# Lab notebook: a nanobody against a DUF4125 domain-containing protein

R118 was the residue to watch at this site: a positive charge on a target surface otherwise marked by acids, notably D31, D32 and D34. Between the two lay a greasy patch that included V115, Y172, M175, V176 and L179. The target was a bacterial DUF4125 domain-containing protein, and the binder was a nanobody that reached it through its three loops, CDR1, CDR2 and CDR3. Nothing here was measured: structures and outcomes alike were computed, each effect being read from how a structure prediction model rated one interface against another.

Target sequence: MGKSEIIDRVVDKELKMFTSVKADQPVSCQDDADGFKVFRSAQFQAWSEGTLVSYLNDLEKAESEGLNLMTMKYARMERKIPSIHENPQVIQMIGEMVAIQAGWQKEMIQKYPSVMARGRPIDELSNTAAMTSFKKYLSCELETYSQMTLTHLFRDIMNCYSTGNNMSAMIYETMVKNLGYESLVAAEEEISCR

Starting nanobody, numbered sequentially along the chain: DVQLVESGGGLVQAGGSLRVSCAASGRTSDIFTMGWFRQAPGKEREFVAAIRWKNGRTYYADSVKGRFTISRDSAKNTVYLQMNSLKPEDTAVYYCAALTNLFYFGPGKEGAYDYWGQGTQVTVSS

Predicted complex (target, then binder):
Amino acid sequence: MGKSEIIDRVVDKELKMFTSVKADQPVSCQDDADGFKVFRSAQFQAWSEGTLVSYLNDLEKAESEGLNLMTMKYARMERKIPSIHENPQVIQMIGEMVAIQAGWQKEMIQKYPSVMARGRPIDELSNTAAMTSFKKYLSCELETYSQMTLTHLFRDIMNCYSTGNNMSAMIYETMVKNLGYESLVAAEEEISCR
Amino acid sequence: DVQLVESGGGLVQAGGSLRVSCAASGRTSDIFTMGWFRQAPGKEREFVAAIRWKNGRTYYADSVKGRFTISRDSAKNTVYLQMNSLKPEDTAVYYCAALTNLFYFGPGKEGAYDYWGQGTQVTVSS
């Protein structure tokens, strides 16, 4: 099974879970389904095949057990359930991944402020419910992954980090190309030149 | 700010054709998607069609697919809705809307659209 086929299967299973969540208004309609597919496909293209196979197994296991990982993510964001992982080493690994990816997100905001203008704030700035921070959203999402998937993903992240490659730049490059821009640089220039 | 002005509405016989237009003015470089919605008397406003400005990708509600065509004229900052094979069920006020969020990919959610026109009446008689 090729990487593209694995990504398609992962996205299809995630979309079914996403559309089953009775979440609040802005992200629960069919238009959000298209955006969901684009964002998740772009992210999964940046993951290794090993991470994707492990995550597909997570999704298949959850499905067979009648569990919805998207419901669990939103319940964690709303603090309606306790931390999903109890192993301190896994909790620390999630924290390290969040820290690295937050750093990458700061670089993206600095380099591409117009492209990133509608993104989540990095940190919680207040107790308003207007928008969950990048760190909180990512932390809750990572909590829904198995330890095996987290271990594979951590290796992917560390490979990018150690070689000076920003994984978020890869993801957003894919997304702006989907919209018809030549690159992140071109998109930023065209949007900021208003 | 962005301002949207619809035109081209009117009365037409069933089976006929009509083209409505929406001219955008103001900060039009902020627009990433243009859409058409319609509201029949006593009904909720519903999605009709949308077009992405940069790459021209189009979306259509199932009820109009094959009959309606959305298009754009970038030089005039104008979007068009060509309505063919009109039915009495197409009778509605047609609203133009603009979406200014770069990464909002969904076409049919009215709450995602930041700017709205005043609407133009389309009446299809039998």
């Amino acid at each position: 099974m090729g990487k593209s086929e694995i990504i398609d299967r992962v996205v299809d299973k995630e979309l079914k879970m996403f559309t089953s969540v009775k979440a609040d208004q802005p992200v629960s309609c069919q238009d959000d389904a298209d955006g969901f597919k684009v964002f998740r496909s772009a992210q999964f293209q940046a993951w290794s095949e090993g991470t994707l196979v492990s995550y597909l197994n997570d999704l298949e296991k959850a499905e067979s057990e009648g569990l919805n990982l998207m419901t669990m993510k939103y319940a964690r964001m709303e603090r309606k359930i306790p931390s999903i992982h109890e192993n301190p080493q896994v909790i620390q690994m999630i924290g390290e991944m969040v820290a690295i990816q937050a750093g990458w997100q700061k670089e993206m905001i600095q380099k591409y402020p117009s492209v990133m203008a509608r993104g989540r704030p990095i940190d919680e700035l207040s107790n308003t419910a207007a928008m969950t921070s990048f760190k909180k959203y990512l932390s809750c999402e990572l909590e829904t992954y198995s330890q095996m998937t987290l271990t594979h993903l951590f290796r992917d992240i560390m490979n990018c980090y150690s070689t000076g490659n920003n994984m978020s730049a890869m993801i957003y490059e894919t997304m702006v190309k989907n919209l018809g821009y030549e690159s992140l640089v071109a998109a930023e220039e065209e949007i900021s030149c208003r | 700010d962005v301002q949207l002005v619809e035109s081209g509405g009117g009365l037409v016989q069933a089976g006929g054709s009509l083209r409505v237009s929406c001219a955008a003015s103001g900060r039009t470089s902020d627009i990433f998607t243009m859409g058409w919605f319609r509201q029949a008397p006593g009904k909720e406003r519903e999605f009709v069609a949308a077009i992405r400005w940069k790459n021209g990708r189009t979306y259509y509600a199932d009820s109009v697919k094959g009959r309606f065509t959305i298009s754009r004229d970038s030089a005039k900052n104008t979007v068009y809705l060509q309505m063919n094979s009109l039915k009495p069920e197409d009778t509605a006020v047609y609203y133009c809307a603009a979406l200014t969020n770069l990464f909002y990919f969904g076409p049919g959610k009215e709450g995602a659209y930041d700017y709205w026109g005043q609407g133009t009446q389309v009446t299809v008689s039998s």

In the starting model, the binder's T100, N101 and D114 met R118, L102 and F103 filled the greasy patch, and F105 lay against G35, V38 and L179. K54 paired with E190. This design was the first incumbent.

## Trial 1: D30Y + N55W + L102K + K109S

D30 in CDR1 formed a salt bridge with the target's R194. N55 in CDR2 hydrogen-bonded to the backbone of N178 and lay on L179. In CDR3, L102 sat among V115, L179, Y181 and I191, while K109 rested on D31. The four-mutation variant was predicted to bind the target much less tightly than the incumbent, which stayed. The model could not place the new side chains reliably. A charged lysine in L102's greasy surroundings probably hurt, though the other three changes may have contributed.

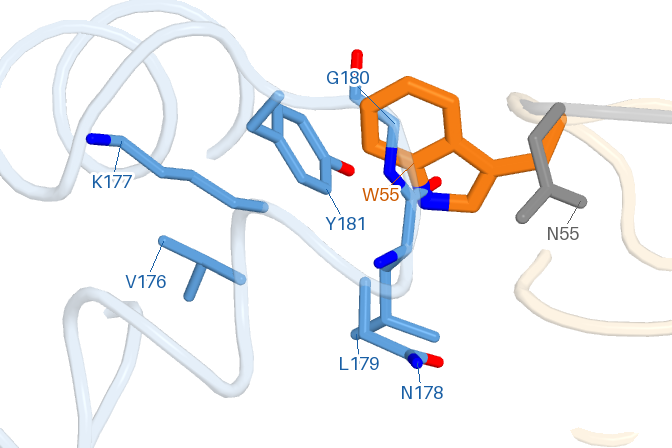
N55W, with the old side chain in gray, the new one in orange and target residues including N178, L179 and Y181 in blue, the variant laid onto the earlier pose. Throughout, dashed lines are the polar contacts of just the one model drawn; the discussion ignores those that don't recur across predictions.

## Trial 2: F105P

F105, in CDR3, packed against the target's G35, V38 and L179. Once F105P was in the sequence, affinity was expected to be far lower, and the incumbent stayed. No dependable placement emerged. With only one residue changed, the loss belonged to this position; proline lacks the aromatic ring and also stiffens the loop, either of which could be the cause.

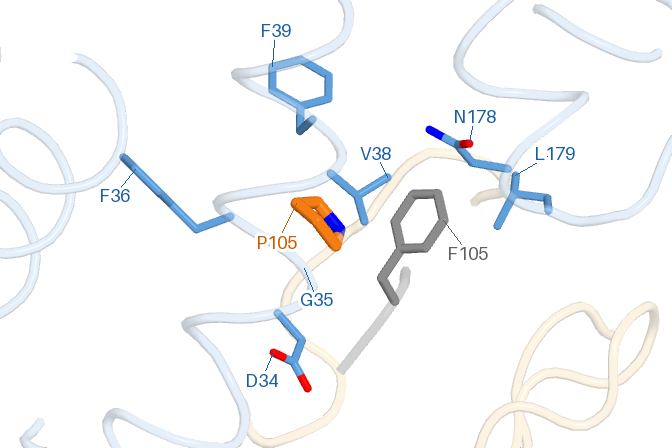
F105P beside target residues including G35, V38 and L179.

## Trial 3: N55G + Y59S + L102I + K109H

N55 held the backbone of N178 and L102 its four greasy neighbors. Y59, in CDR2, came only marginally near D34, and K109 lay on D31. Engineered into the incumbent, these mutations were predicted to loosen binding greatly, so none was kept. The interface again lacked a trustworthy pose. Glycine has no side chain to replace N55's hydrogen bond, a plausible part of the loss, but the four effects could not be separated.

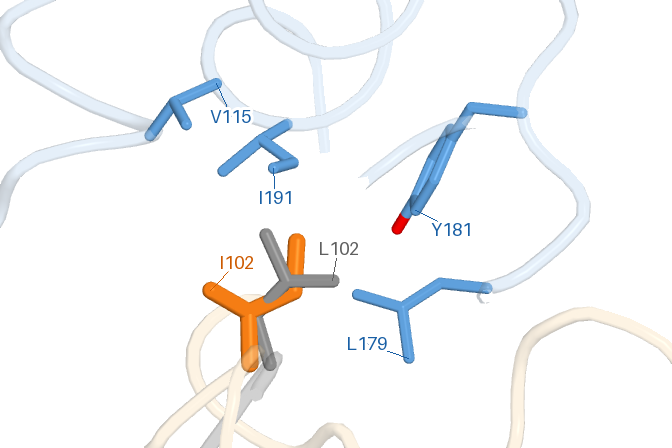
L102I with the target's V115, L179, Y181 and I191.

## Trial 4: S29N

S29, in CDR1, lay against R194 near the end of the target chain. Carrying S29N, the binder was probably a stronger one than the incumbent, according to the model, and N29 was carried forward. Its side chain hydrogen-bonded to the backbone of C193. Elsewhere, Y104's side chain gained a hydrogen bond to the backbone of D31 and lay on D32, while F105's backbone hydrogen-bonded to D32. Asparagine's longer, polar side chain likely suited the exposed backbone there.

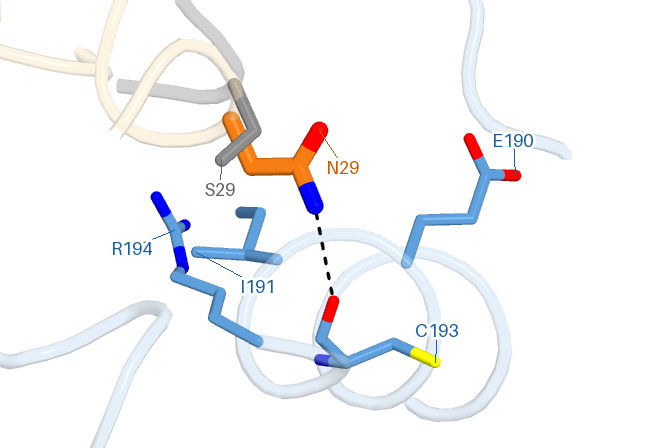
S29N near the target's E190, I191, C193 and R194.

## Trial 5: F32Y + R57D + L102I + Y104H

F32, in CDR1, covered I191, and L102 touched V115, L179 and I191. R57, in CDR2, was only loosely near D34. Y104 hydrogen-bonded to the backbone of D31 and lay on D32. The sequence containing all four mutations was modelled as binding the target far more loosely, and the incumbent stayed. Y32 still covered I191, but I102 kept only L179, H104 kept only D32, and D57 found no steady partner. A negative charge at 57 was probably unwelcome near the target's acids, though it was not tested alone.

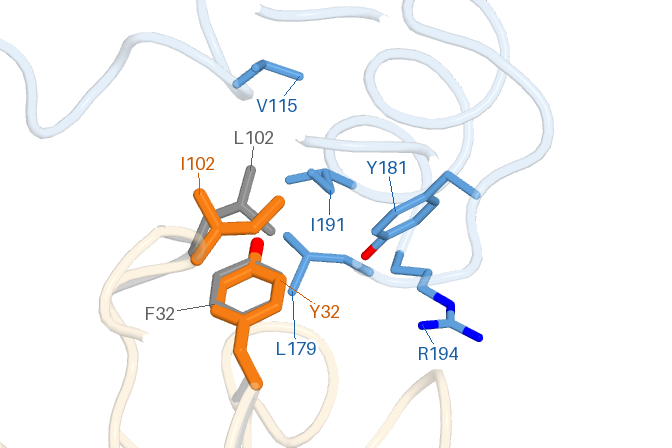
L102I and F32Y with the target's V115, L179, Y181, I191 and R194.

## Trial 6: K54I + L102A + F105L + G106S

K54, in CDR2, paired with E190 and lay on G180 and Y181. L102 filled its greasy spot. F105 packed broadly, from D34 to L179, and its backbone, like that of G106, hydrogen-bonded to D32. The model suggested that this set left affinity for the target far lower than before; nothing was kept. No reliable pose remained. Isoleucine cannot pair with E190 and alanine fills less space than leucine, so either change could have contributed.

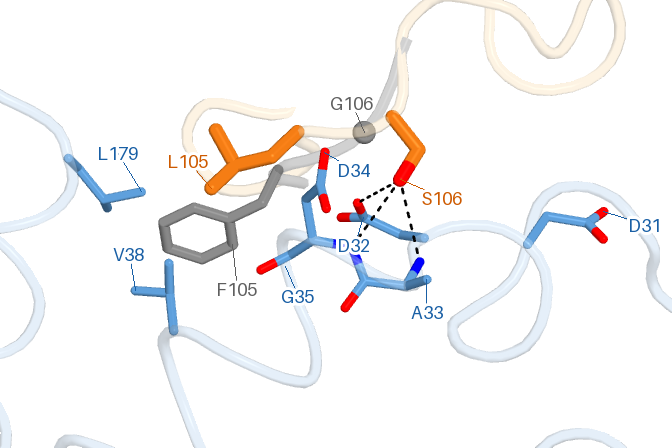
F105L and G106S near target residues including D32, G35, V38 and L179.

## Trial 7: G106R

G106, in CDR3, offered only a backbone hydrogen bond to D32. The G106R variant was predicted to bind less tightly than the incumbent, which stayed. R106 did form a salt bridge with D32, but Y104 lost its contacts with D31 and D32, and L102 lost I191. The new charge pair probably did not repay those losses.

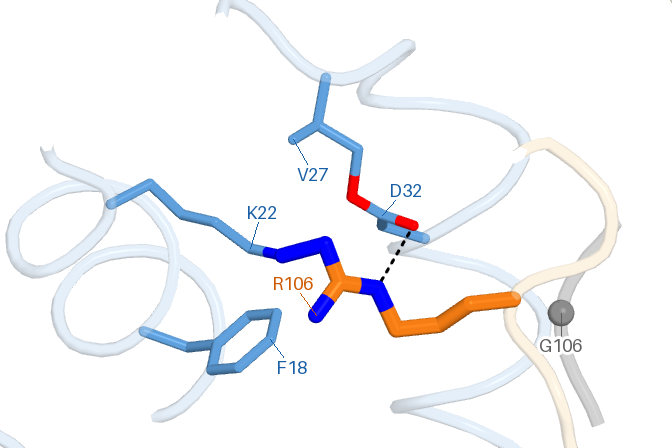
G106R near the target's F18, K22, V27 and D32, with the old binder laid onto the new pose.

## Trial 8: P107V

P107, next along CDR3, had no steady target contact in the incumbent. Once P107V was in the sequence, affinity was expected to be essentially unchanged, and the incumbent stayed. V107 found no steady partner either, and F105 lost its contact with N178. A residue facing no target neighbor had little to change, which fits the result.

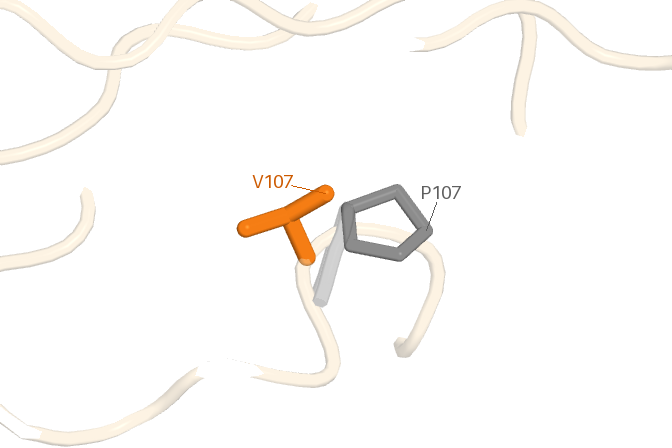
P107V, with no target residue close enough to be drawn.

## Trial 9: N55I

N55 hydrogen-bonded through its side chain to the backbone of N178 and lay on L179. Engineered into the incumbent, N55I was predicted to loosen binding, and it was not kept. I55 still covered L179, but the hydrogen bond was gone, as was F105's contact with N178. Isoleucine's side chain cannot hydrogen-bond, the likeliest reason for the drop.

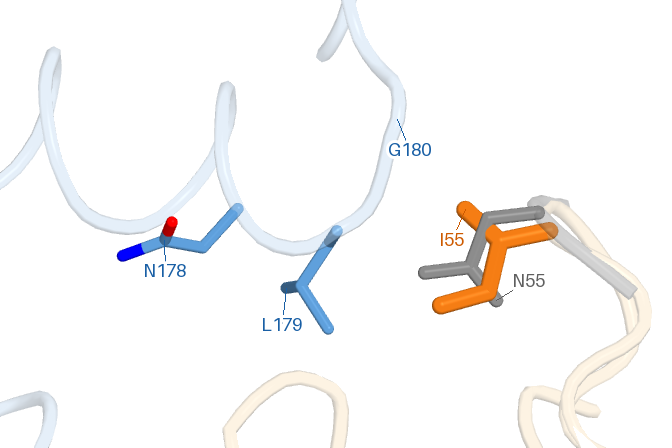
N55I with the target's N178, L179 and G180.

## Trial 10: D30I + N55I + G106R + P107V

D30 formed a salt bridge with R194, N55 held N178 and L179, G106 gave D32 a backbone hydrogen bond, and P107 touched nothing steadily. Carrying all four mutations, the binder was probably stronger than the incumbent, by the model's estimate, and all four were carried forward. The binder settled in a shifted position. R106 paired with D32, V107's backbone hydrogen-bonded to D31, and R57 now formed a salt bridge with D34 and lay on Q30. N29 reached the backbone of I191 instead. I55 kept L179, while I30 hardly met I191.

More basic contact with the acidic stretch probably helped. Since N55I and G106R had each looked worse alone, and D30I was never isolated, the gain belonged to the set.

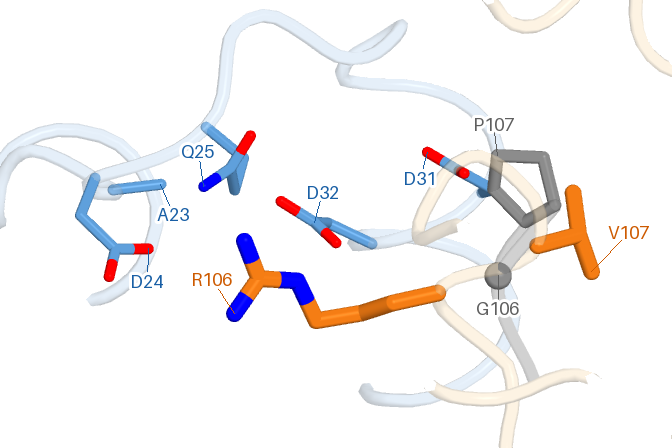
G106R and P107V near the target's A23, D24, Q25, D31 and D32, with the old binder laid onto the new pose.

## Trial 11: N101W + L102K + R106S + V107N

N101 lay on R118, L102 on V115 and L179, R106 paired with D32, and V107 held D31. The sequence containing these mutations was modelled as binding far more loosely, and the incumbent stayed. No dependable pose survived. Serine could not replace R106's charge, and lysine again put a charge in a greasy spot; both are plausible causes, neither isolated.

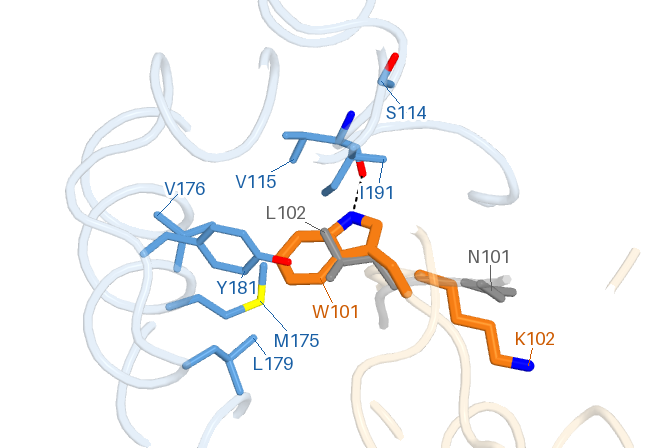
N101W and L102K near target residues including V115, M175, L179 and I191.

## Trial 12: N29T + L102N + F103I + D114A

N29 hydrogen-bonded to the backbone of I191, and L102 covered V115 and L179. F103 sat among F39, V115, Y172, M175, V176 and L179, while D114 formed a salt bridge with R118. The model suggested that this set left affinity far lower than before, so none was kept. The new side chains had no reliable placement. Alanine removes the charge that met R118, a likely contributor among several.

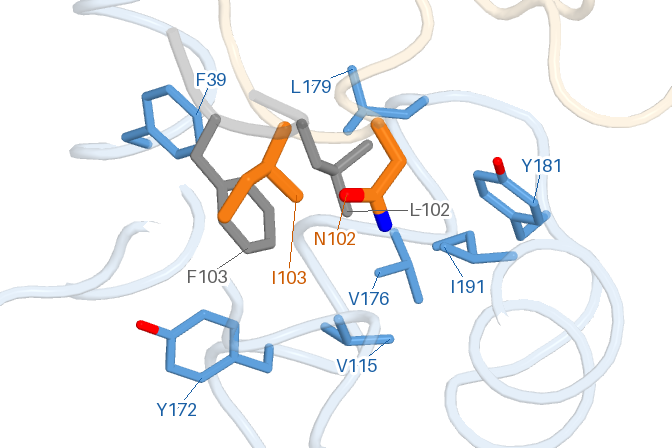
F103I and L102N near target residues including F39, V115, Y172 and L179.

## Trial 13: T100D + N101Q + F105L + V107R

T100 hydrogen-bonded to R118 and N101 lay on it. F105 packed on G35, V38, F39 and L179, and V107 held D31. This variant was predicted to bind less tightly than the incumbent, which stayed. The pose moved: D100 and Q101 only skimmed R118, L105 kept G35 but lost V38, F39 and L179, and R106 lost its salt bridge with D32. The binder's own R27 also came near R118, where like charges probably repelled.

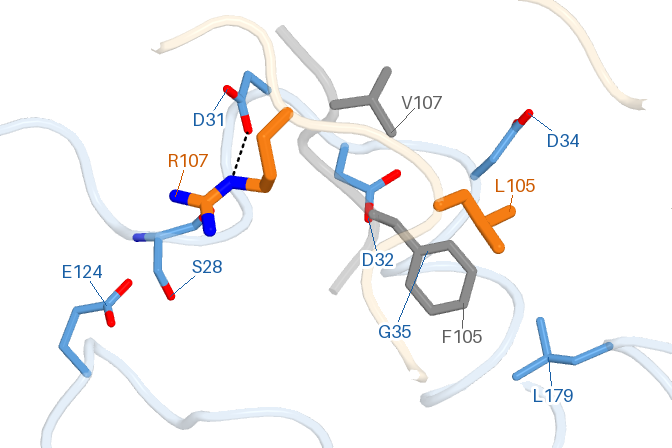
F105L and V107R near target residues including D31, D32, G35 and L179, with the old binder laid onto the new pose.

## Trial 14: G108R

G108's backbone hydrogen-bonded to D31. Once G108R was in the sequence, affinity was expected to stay about where it was, and the incumbent was retained. R108 kept the backbone bond and added a salt bridge with D31, while R57 lost its contact with Q30. The extra charge pair probably brought little to a spot already well held.

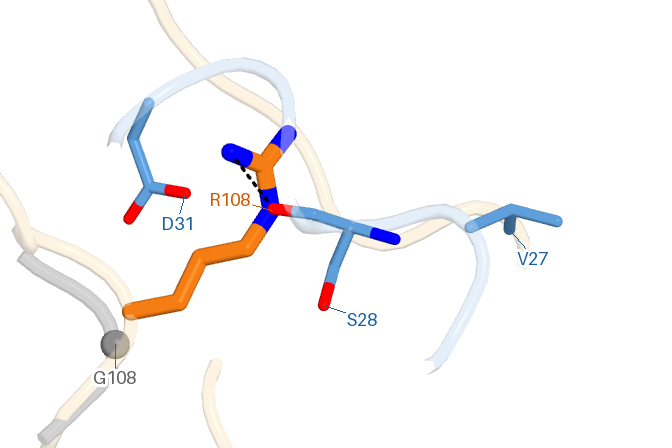
G108R with the target's V27, S28 and D31.

## Trial 15: F105L + V107I + G108L + D114E

F105 packed on G35, V38, F39 and L179, V107 and G108 held D31 through their backbones, and D114 paired with R118. Engineered into the incumbent, the four mutations were predicted to loosen binding, and none was kept. E114 preserved the salt bridge, but L105 lost V38 and L179, and both backbone bonds to D31 disappeared. Those losses probably mattered more than L108's new contacts with S28 and D31.

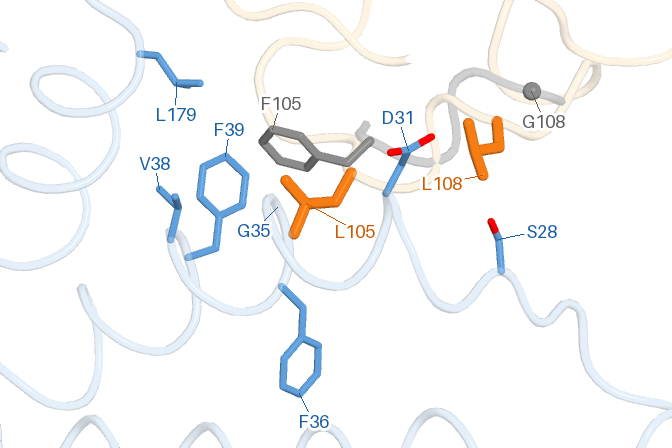
F105L and G108L near target residues including S28, D31, V38 and L179.

## Trial 16: N29G + Y59F + F103I + R106K

N29 held the backbone of I191, and Y59 hydrogen-bonded to D34 while lying on Q30 and D31. F103 filled the greasy patch and R106 paired with D32. Carrying these mutations, the binder was probably far weaker than the incumbent, the model indicated, and the incumbent stayed. In a shifted pose, I103 kept only F39 and M175, F59 lost the hydrogen bond, and K106 lay on D31 without a salt bridge. Isoleucine's smaller, non-aromatic side chain likely filled the patch poorly, though the other changes may share the blame.

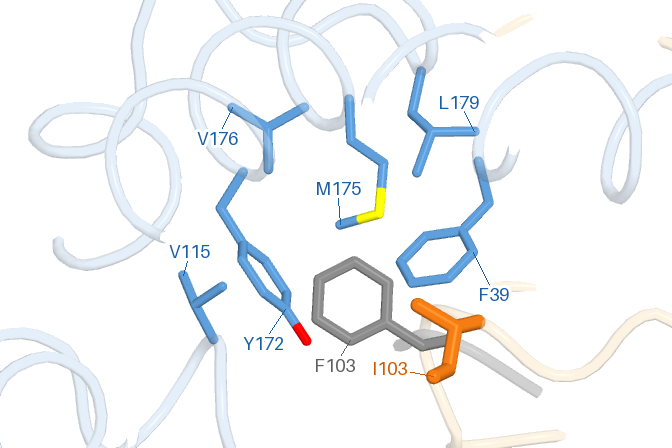
F103I with the target's F39, V115, Y172, M175, V176 and L179.

## Trial 17: R57K

R57 formed a salt bridge with D34 and lay on Q30. The sequence containing R57K was modelled as binding with unchanged tightness, and the incumbent stayed. K57 kept the salt bridge and lost only Q30. Preserving the positive charge was probably what counted.

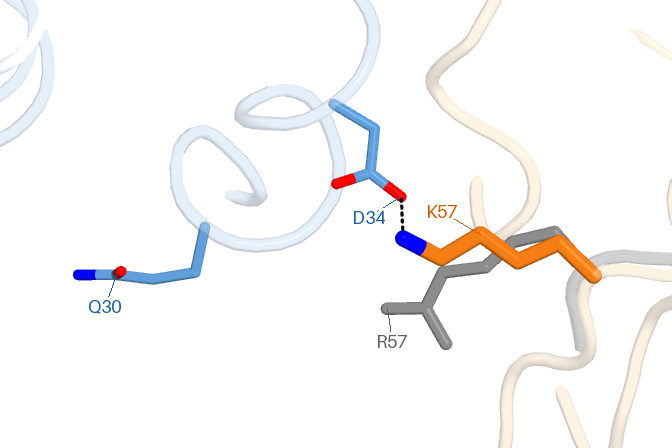
R57K with the target's Q30 and D34.

## Trial 18: I30V + F32W + T100E + K109R

I30 barely met I191, F32 covered it, T100 hydrogen-bonded to R118, and K109 was only marginally near Q25. The model suggested that this set left affinity far lower than before, and nothing was kept. No trustworthy pose emerged, so the contacts could not show which change was responsible.

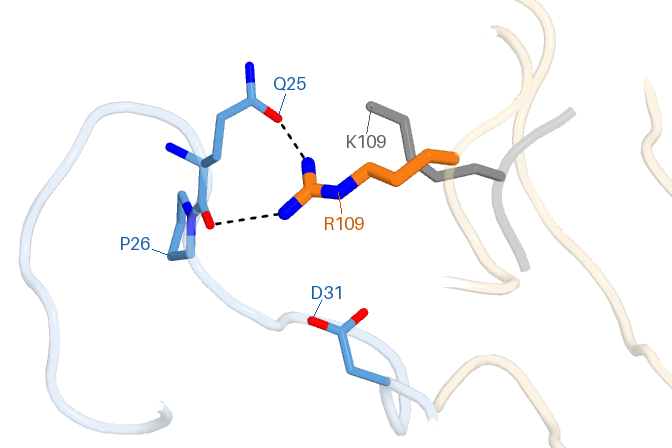
K109R with the target's Q25, P26 and D31.

## The final design

The incumbent from trial 10 remained the overall best, carrying S29N + D30I + N55I + G106R + P107V. It was predicted to bind far more tightly than the starting design.

Final nanobody: DVQLVESGGGLVQAGGSLRVSCAASGRTNIIFTMGWFRQAPGKEREFVAAIRWKIGRTYYADSVKGRFTISRDSAKNTVYLQMNSLKPEDTAVYYCAALTNLFYFRVGKEGAYDYWGQGTQVTVSS

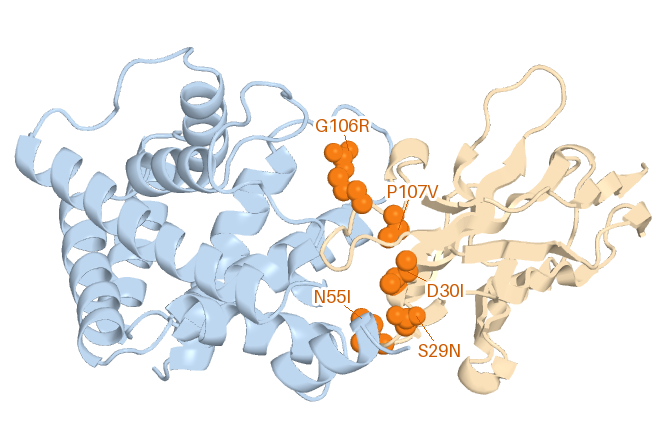
The whole final complex, with the target in pale blue, the binder in pale orange and the side chains that differ from the start as orange spheres.

## What this target wants from a binder

The predictions favored a greasy, well-filled center. Position 105 wanted phenylalanine: proline alone was very costly, and leucine appeared only in losing sets. Leucine at 102 and phenylalanine at 103 also looked important, but their replacements were never tested alone.

Toward D31, D32 and D34, the model favored positive charge and backbone hydrogen bonds. At 57, arginine and lysine served equally well, while aspartate appeared in a much weaker set. R106 helped only alongside other changes, and more charge at 108 added nothing.

Around R118, T100, N101 and D114 were best left in place, and extra positive charge nearby was best avoided. K54 suited E190, though its loss was tested only within a group. Asparagine at 29 was a clear predicted gain over serine. Position 55 depended on its surroundings: isoleucine cost affinity alone, yet belonged to the best set. Position 109 remained unresolved, since every change there came with others.